Scientist: A proline sits in a loop beside a sheet of aromatic and charged side chains, with a helix nearby. That is our site on the ribonuclease E inhibitor RraB from an unclassified Nocardioides, and the binder is a nanobody.

The target sequence is: MPIERPRPPQRPFDTGHAGDDEQLTQMSEQRHLVTPRRWTHFLFFPDEAVAHAVGAERGVEWQIDVLATPDSSGWTLQLTRDAVQVSALAVKQARADFTVLAQSRGGEYDGWRAWL

The starting nanobody is: EVQLLESGGGLVQAGDSLRLSCAASGRTSSINAMGWFRQAPGKEREFVAAIKLSDGKTYYADSVKGRFTISRDNAKNTVYLQMNSLKPEDTAIYYCAAHPGYTRHAVFIPDNYDYWGQGTQVTVSS

Modelled complex:
């Protein structure tokens, strides 16, 4: 195989969430969807105890970090897994799961990041 | 492929003002938020302020609220940090940062920012 060759254009994603589609498109253009990534999800809760409780429920599967927001508006719960193959299907499922989880406890799902 | 260039740092007295600038160049269409972080000797890098480019909403750490104002020049891909009533505790290297993500509250997290400037020193003497 050639060491360098043009990557074909990726088709737009259609997960049902425009922001996720754009982030997936950007990752695809940078070839970040072809290798495993560290994948972090952000949930926001006004109540510290709730953030810790939700984190504890997911601590078997996810690395958990709970951080006060610097503006004192609440608490960010970060759920991180390493070596994840990030895909449109995985992103769509994660948004559905974490949105329900956050909203059932008075919080919000703030989206995700993937990196090395 | 985004470059950030800070300017405006310096040595001032307590109570003075400074205005920092951060100019973004390169592939700036991928940026959804810009912000400022600072790091004092022996301390962790901490959030100062951010602005979302889509709607102009601003965010401030409690320690700077009421004293610092972040703003942007839409035509020039430049954000500013107006720092009033400076205190010795504000002494730090100030870093401009930019990220492409869609986060309401993740603007506070340094790891969410893909692009960073080299930093500009602000020193406030008592």
């Amino acid at each position: 195989m050639p060491i360098e060759r043009p990557r074909p254009p990726q088709r737009p994603f259609d997960t049902g969430h425009a922001g996720d589609d754009e982030q997936l498109t950007q990752m695809s253009e940078q070839r970040h969807l072809v290798t495993p990534r560290r994948w972090t999800h952000f949930l926001f809760f006004p109540d510290e105890a709730v953030a810790h409780a939700v984190g504890a429920e997911r601590g078997v599967e996810w690395q958990i970090d709970v951080l006060a927001t610097p503006d004192s508006s609440g608490w960010t719960l970060q759920l991180t897994r390493d070596a994840v193959q990030v895909s449109a299907l995985a992103v769509k499922q994660a948004r559905a799961d974490f949105t329900v989880l956050a909203q059932s406890r008075g919080g919000e799902y703030d989206g995700w990041r993937a990196w090395l | 492929e985004v470059q950030l260039l800070e300017s405006g740092g310096g040595l001032v007295q307590a109570g003075d003002s400074l205005r920092l600038s951060c100019a973004a160049s390169g592939r700036t269409s991928s940026i959804n938020a810009m912000g400022w972080f600072r790091q004092a000797p022996g301390k962790e890098r901490e959030f100062v302020a951010a602005i979302k480019l889509s709607d102009g909403k601003t965010y401030y750490a409690d320690s700077v609220k009421g004293r610092f104002t972040i703003s942007r020049d839409n035509a020039k891909n430049t954000v500013y940090l107006q720092m009033n009533s400076l205190k010795p505790e504000d002494t730090a290297i100030y870093y401009c940062a930019a990220h492409p993500g869609y986060t309401r509250h993740a603007v506070f997290i340094p790891d969410n920012y893909d692009y960073w400037g080299q930093g500009t020193q602000v020193t406030v003497s008592s």

Numbering runs sequentially along each chain, with no antibody scheme. How do the two meet?

Colleague: All the structures and effects here are computed predictions of the interface, not measurements. That proline is the target's Pro70, and its loop meets the nanobody's framework residues Phe47, Asp62 and Lys65, along with Phe108 of CDR3. Other CDR3 residues lie across the target's sheet, around Phe42, Asp110 and Arg113, and reach the helix at Gly19.

Scientist: What does Phe108→Asp do to the nanobody?

Colleague: It is predicted to be very harmful. The phenyl ring rests against the target's Thr69, Pro70 and Asp71, and with aspartate the binder has no reliable placement. Losing a broad nonpolar surface and putting a negative charge near Asp71 may both contribute.

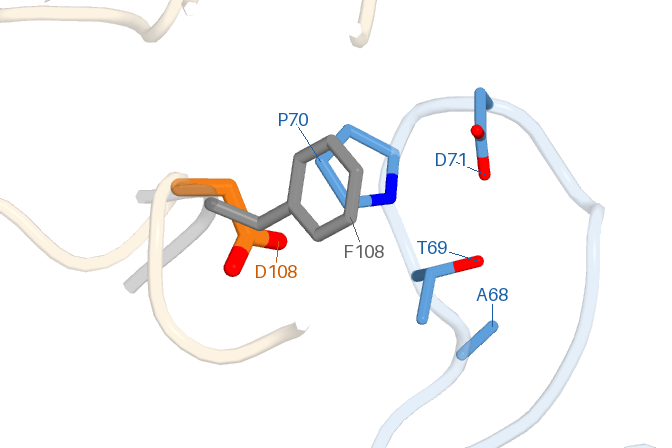
Phe108→Asp beside target Thr69, Pro70 and Asp71, with the old side chain gray, the new one orange and the target's residues blue. Throughout, dashed lines are the polar contacts of just the one model drawn; a bond that most other predictions lack is treated as absent in the text.

Scientist: And Arg27→Asn + Tyr102→Ile, in CDR1 and CDR3?

Colleague: The pair is predicted to be harmless, though no better, so the parent sequence stays. Neither residue at 27 keeps a consistent hold on the target. Isoleucine lies against the target's Gly19 as tyrosine does, which suggests this contact needs no aromatic ring.

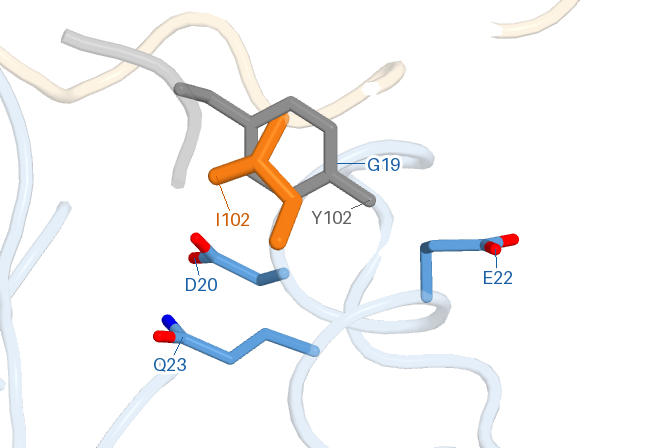
Tyr102→Ile near target Gly19, Glu22 and Gln23.

Scientist: What about Tyr102→Pro + Asp111→Asn, both in CDR3?

Colleague: Predicted binding is weaker. Proline still meets the target's Gly19 and asparagine still meets its Trp115, so the contacts don't explain the drop. Proline's backbone constraint or the lost charge could be responsible.

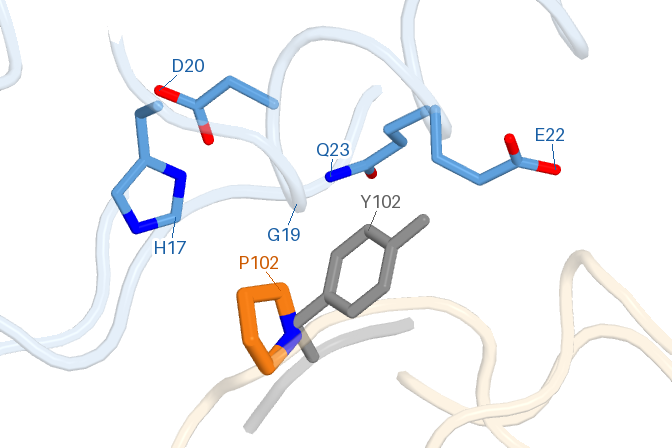
Tyr102→Pro near target Gly19, Asp20 and Glu22.

Scientist: How does Phe108→Gly fare?

Colleague: Predicted binding is far weaker, and the binder's position becomes uncertain. Glycine leaves no side chain to cover the target's Thr69, Pro70 and Asp71. It adds no charge, so the missing ring looks like a problem in itself.

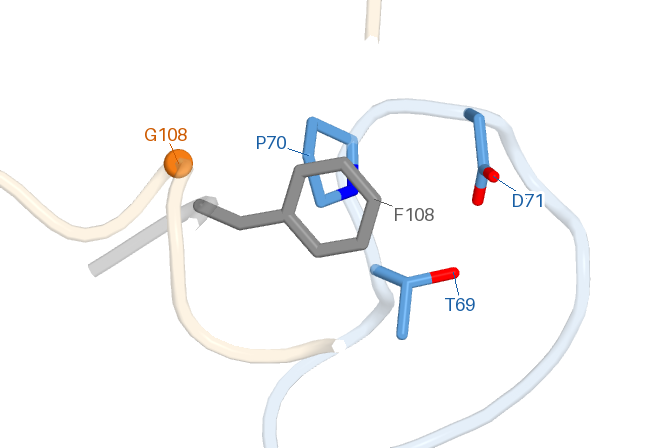
Phe108→Gly beside target Thr69, Pro70 and Asp71.

Scientist: Suppose CDR3 carries Thr103→Gln + Ile109→Leu.

Colleague: That is predicted to be helpful, and the design becomes the parent sequence. Threonine only grazes the target's Asp110, whereas the longer glutamine lies against Asp110 and Phe42 and hydrogen bonds to the Trp112 backbone. Isoleucine hardly reaches the target's Leu67 and Gln78, while leucine settles against Phe42, a natural partner for a nonpolar side chain. The binder's His105 also gains a hydrogen bond to target Glu108, and the backbone of its Ala106 gains one to Asp110. Either mutation, or both, could account for the gain.

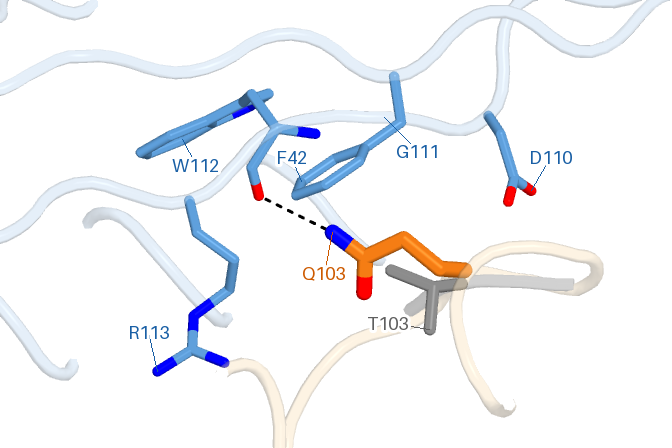
Thr103→Gln among target Phe42, Asp110 and Trp112.

Scientist: On that parent, what comes of Ser30→Lys + Asn112→Asp, in CDR1 and CDR3?

Colleague: Predicted binding weakens. Lysine forms a salt bridge with the target's Glu22, which serine only brushes. But aspartate loses asparagine's contact with the target's Phe42 and its backbone hydrogen bond to Arg113. The binder's Tyr102 also loses a hydrogen bond to Glu22, and its His105 lets go of target Phe44 and Glu108. Those losses seem to outweigh the new charge pair.

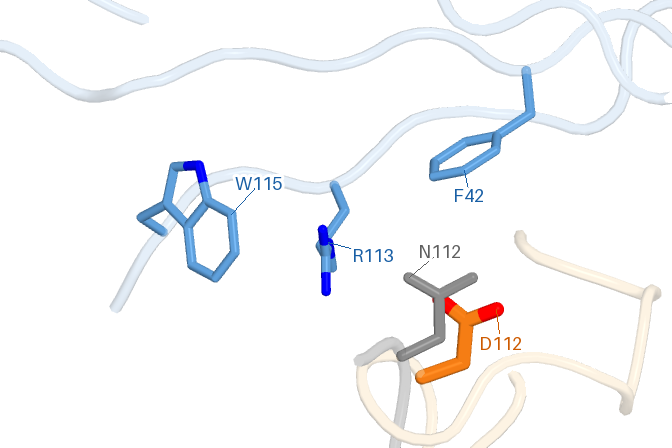
Asn112→Asp near target Phe42, Arg113 and Trp115.

Scientist: What does the model make of Phe108→Ser?

Colleague: This mutation is predicted to be very harmful. Serine keeps the target's Pro70 but no longer reaches Thr69 or Asp71. The binder's Asp62 also loses its backbone hydrogen bond to Pro70 and its contact with Asp71, so the ring probably helps hold this loop against the framework.

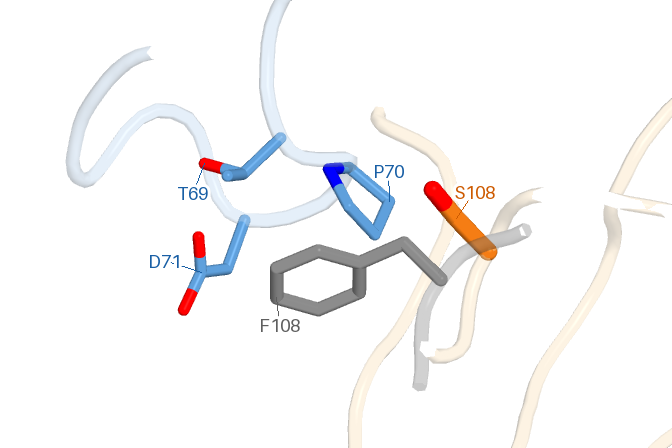
Phe108→Ser beside target Thr69, Pro70 and Asp71.

Scientist: And Arg27→Gly + His105→Ile?

Colleague: Predicted binding is much weaker. In the current parent, Arg27 forms a salt bridge with the target's Glu29, which glycine cannot make. Histidine lies against the target's Phe44 and hydrogen bonds to its Glu108. Isoleucine has no polar group for that bond and meets Phe42 and Thr76 instead, though it keeps Asp110. The binder's Ala106 comes off Phe42 as well. The two mutations' shares can't be separated.

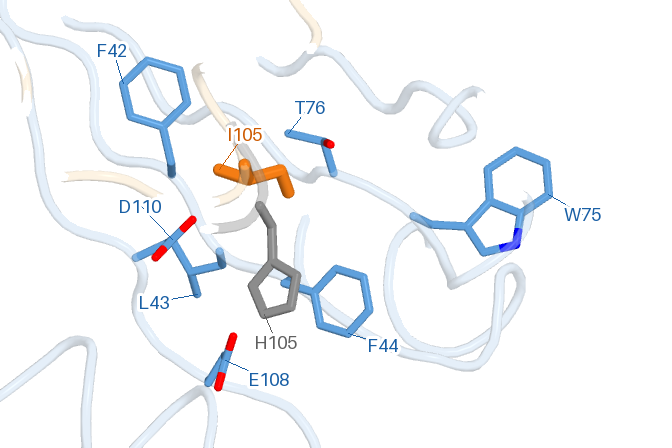
His105→Ile among target Phe42, Phe44, Thr76, Glu108 and Asp110.

Scientist: How about Ser30→Tyr + Phe108→His?

Colleague: Together they are predicted to be very harmful. Tyrosine gains contact with the target's Gln26 and a hydrogen bond to Glu29, while histidine keeps Thr69 and Pro70 but loses Asp71. Given the other substitutions at 108, the smaller, more polar ring is the likelier cause, though this pair cannot prove it.

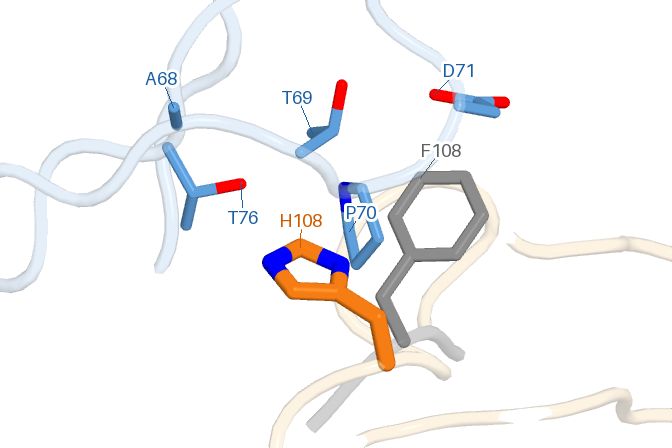
Phe108→His beside target Thr69, Pro70 and Asp71.

Scientist: What happens with Ser30→Asn + Arg104→Asn?

Colleague: Predicted binding is stronger, and both mutations enter the parent sequence. Asn30 only skims the target's Gln26. Asn104 gives up arginine's salt bridge with target Glu108 but keeps the backbone hydrogen bond to Asp110. Meanwhile the binder's Gln103 gains a hydrogen bond to the Asp110 backbone, and its Phe108 reaches Thr76. Perhaps the shorter side chain at 104 lets CDR3 seat better, although neither mutation appears alone.

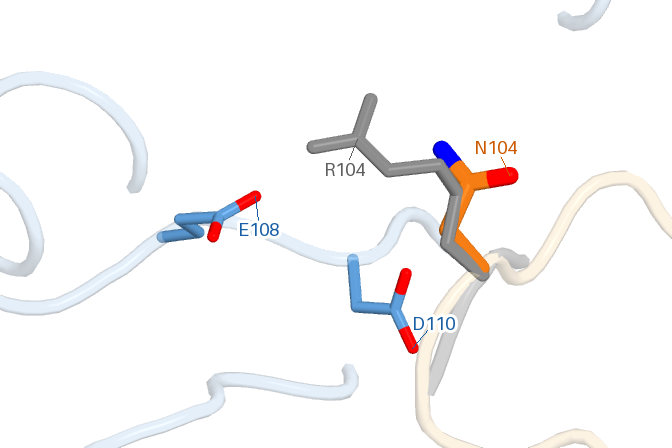
Arg104→Asn near target Glu108 and Asp110.

Scientist: From there, what about Ala106→Arg + Asn112→Thr in CDR3?

Colleague: The design is predicted to bind far more weakly. Threonine preserves asparagine's contacts with the target's Phe42 and Arg113. Arginine touches Asp110 but loses alanine's backbone hydrogen bond to it and the contact with Phe42. The binder's Gln103 also leaves Phe42, and its Pro100 leaves Arg113. Crowding at 106 is a plausible reason, even with a charge that should suit Asp110.

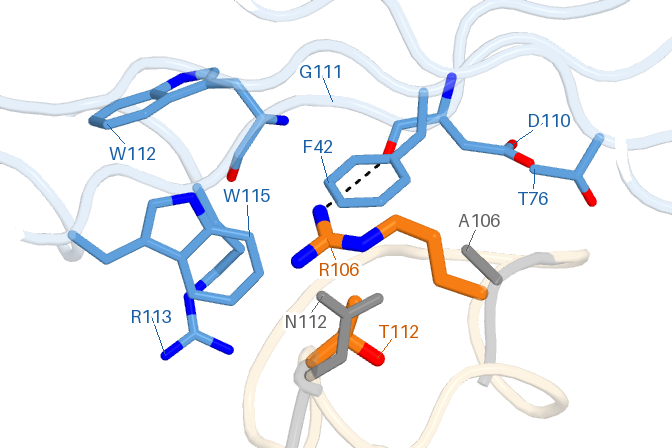
Ala106→Arg + Asn112→Thr near target Phe42, Asp110 and Arg113.

Scientist: And Gly101→Arg + Ala106→Ile, also in CDR3?

Colleague: These are predicted to be very harmful. Arginine reaches the target's Glu22, where glycine only grazes Arg113. Isoleucine touches Phe42 and Asp110 but lacks alanine's backbone hydrogen bond. The binder shifts, pulling its Pro100, Tyr102 and Gln103 off the target's Arg113, Gly19 and Phe42, respectively. Added bulk at either position could displace it.

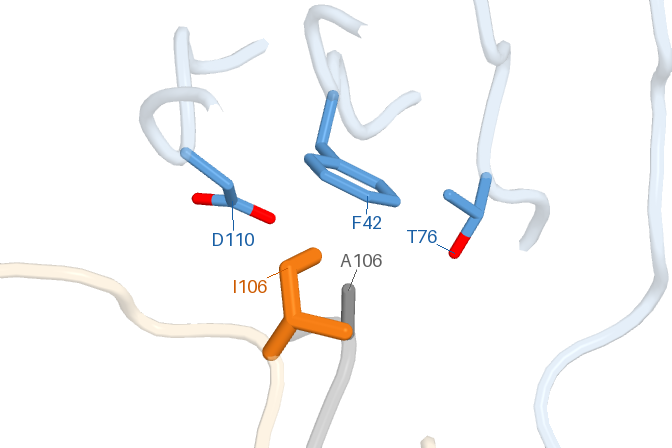
Ala106→Ile among target Phe42, Thr76 and Asp110.

Scientist: What does Gly101→Ala + Ala106→Phe give?

Colleague: Much weaker predicted binding. Ala101 makes no lasting contact, and Phe106 meets the target's Thr76 and Asp110, losing Phe42 and the backbone hydrogen bond. The binder moves, and its Pro100, Tyr102 and Gln103 shed the same contacts. Each larger residue at 106 costs that hydrogen bond, which suggests a tight space, though each comes with a second mutation.

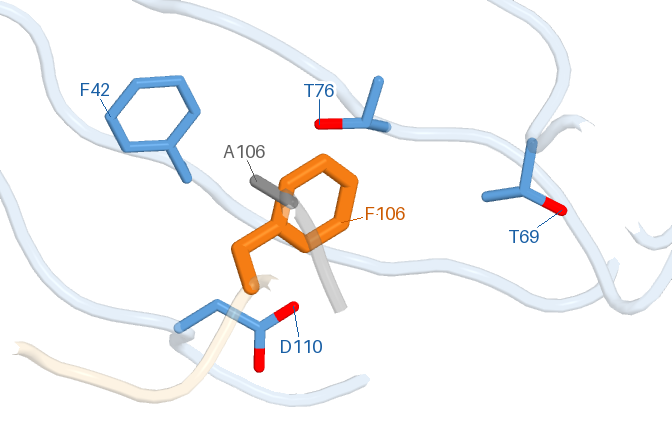
Ala106→Phe near target Phe42, Thr69, Thr76 and Asp110.

Scientist: How does His105→Pro + Asp111→Tyr do?

Colleague: It is predicted to be very harmful, with no dependable binding arrangement. Proline lacks both a backbone NH and a polar ring, so it probably cannot replace histidine's hydrogen bonds to the target's Asp110 and Glu108. Asp111 only lightly touches the target's Arg113 and Trp115, but a bulky tyrosine there may also interfere.

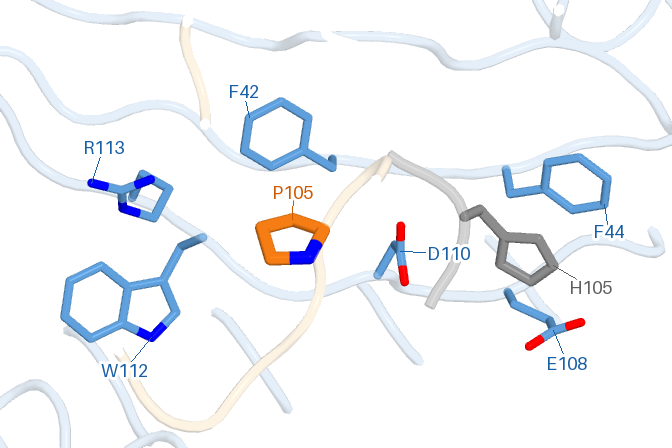
His105→Pro, laid onto the parent's pose, near target Phe44, Glu108 and Asp110.

Scientist: And Gln103→His + His105→Ala?

Colleague: Predicted binding falls sharply, and the binder changes position. His103 loses glutamine's contacts with the target's Phe42, Asp110 and Trp112 and merely brushes His17 and Gly19. Ala105 touches Phe42 and keeps a backbone hydrogen bond to Asp110, but gives up Phe44 and Glu108. New contacts from the binder's Asp111 to target Arg113 and Trp115 apparently don't compensate.

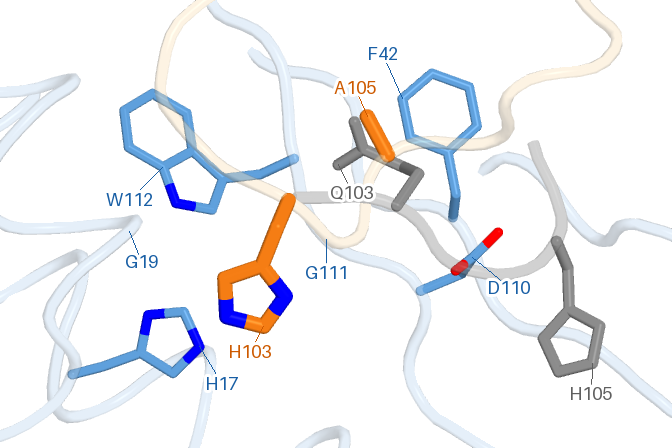
Gln103→His + His105→Ala, with the old binder laid onto the new pose, near target Gly19, Phe42, Asp110 and Trp112.

Scientist: What about Gln103→Asn + Asn104→Tyr?

Colleague: This pair is predicted to be very harmful. Asn103, one carbon shorter than glutamine, keeps the hydrogen bond to the target's Trp112 backbone but loses Phe42 and the bond to the Asp110 backbone. Tyr104 scarcely meets target Glu108 and Asp110, and its backbone hydrogen bond is gone. Both changes plausibly loosen the hold on that strand.

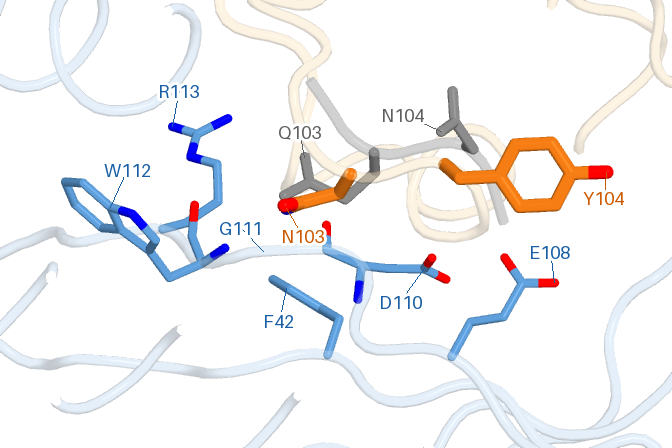
Gln103→Asn + Asn104→Tyr near target Phe42, Glu108, Asp110 and Trp112.

Scientist: What does Tyr59→Met do in CDR2?

Colleague: It is predicted to be helpful and joins the parent sequence. Tyrosine has no stable contact with the target, while methionine lies against Pro70 and Asp71. Its flexible, nonpolar chain probably fits around the proline better than a rigid ring does.

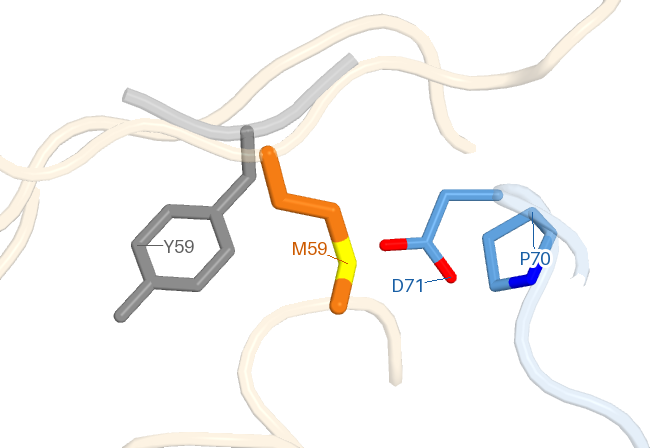
Tyr59→Met beside target Pro70 and Asp71.

Scientist: Which design is best overall?

Colleague: That one, carrying Ser30→Asn + Tyr59→Met + Thr103→Gln + Arg104→Asn + Ile109→Leu. Its predicted binding is far stronger than the starting nanobody's, and its interface is modelled with confidence.

Its sequence is: EVQLLESGGGLVQAGDSLRLSCAASGRTSNINAMGWFRQAPGKEREFVAAIKLSDGKTMYADSVKGRFTISRDNAKNTVYLQMNSLKPEDTAIYYCAAHPGYQNHAVFLPDNYDYWGQGTQVTVSS

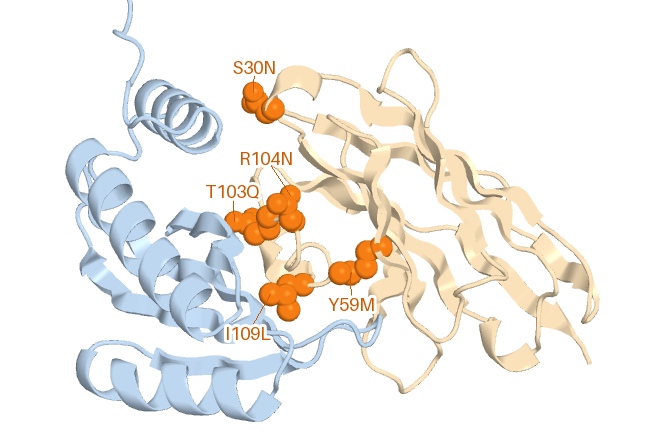
The whole final complex, with the target pale blue, the binder pale orange and the side chains that differ from the start as orange spheres.

Scientist: So what does this target want from a binder?

Colleague: At the target's Pro70 loop, the predictions favor nonpolar cover from the binder's Phe108, Met59 and Phe47, with hydrogen bonds from Asp62 and Lys65. Positions 108 and 59 have the clearest evidence, since only they change alone.

On the sheet, they favor a long neutral amide at binder position 103, asparagine at 104, histidine at 105 and a small residue at 106, all hydrogen bonding to the target's Asp110. The binder's Gln103, Ala106, Leu109 and Asn112 surround target Phe42, while its Asp114 pairs with Arg113. These preferences are less certain, resting on paired mutations or on contacts alone.

The predictions argue against small or polar residues at binder position 108, bulk at 106 and replacing His105. They also discourage chasing contacts with the target's helix at the expense of the loop and sheet.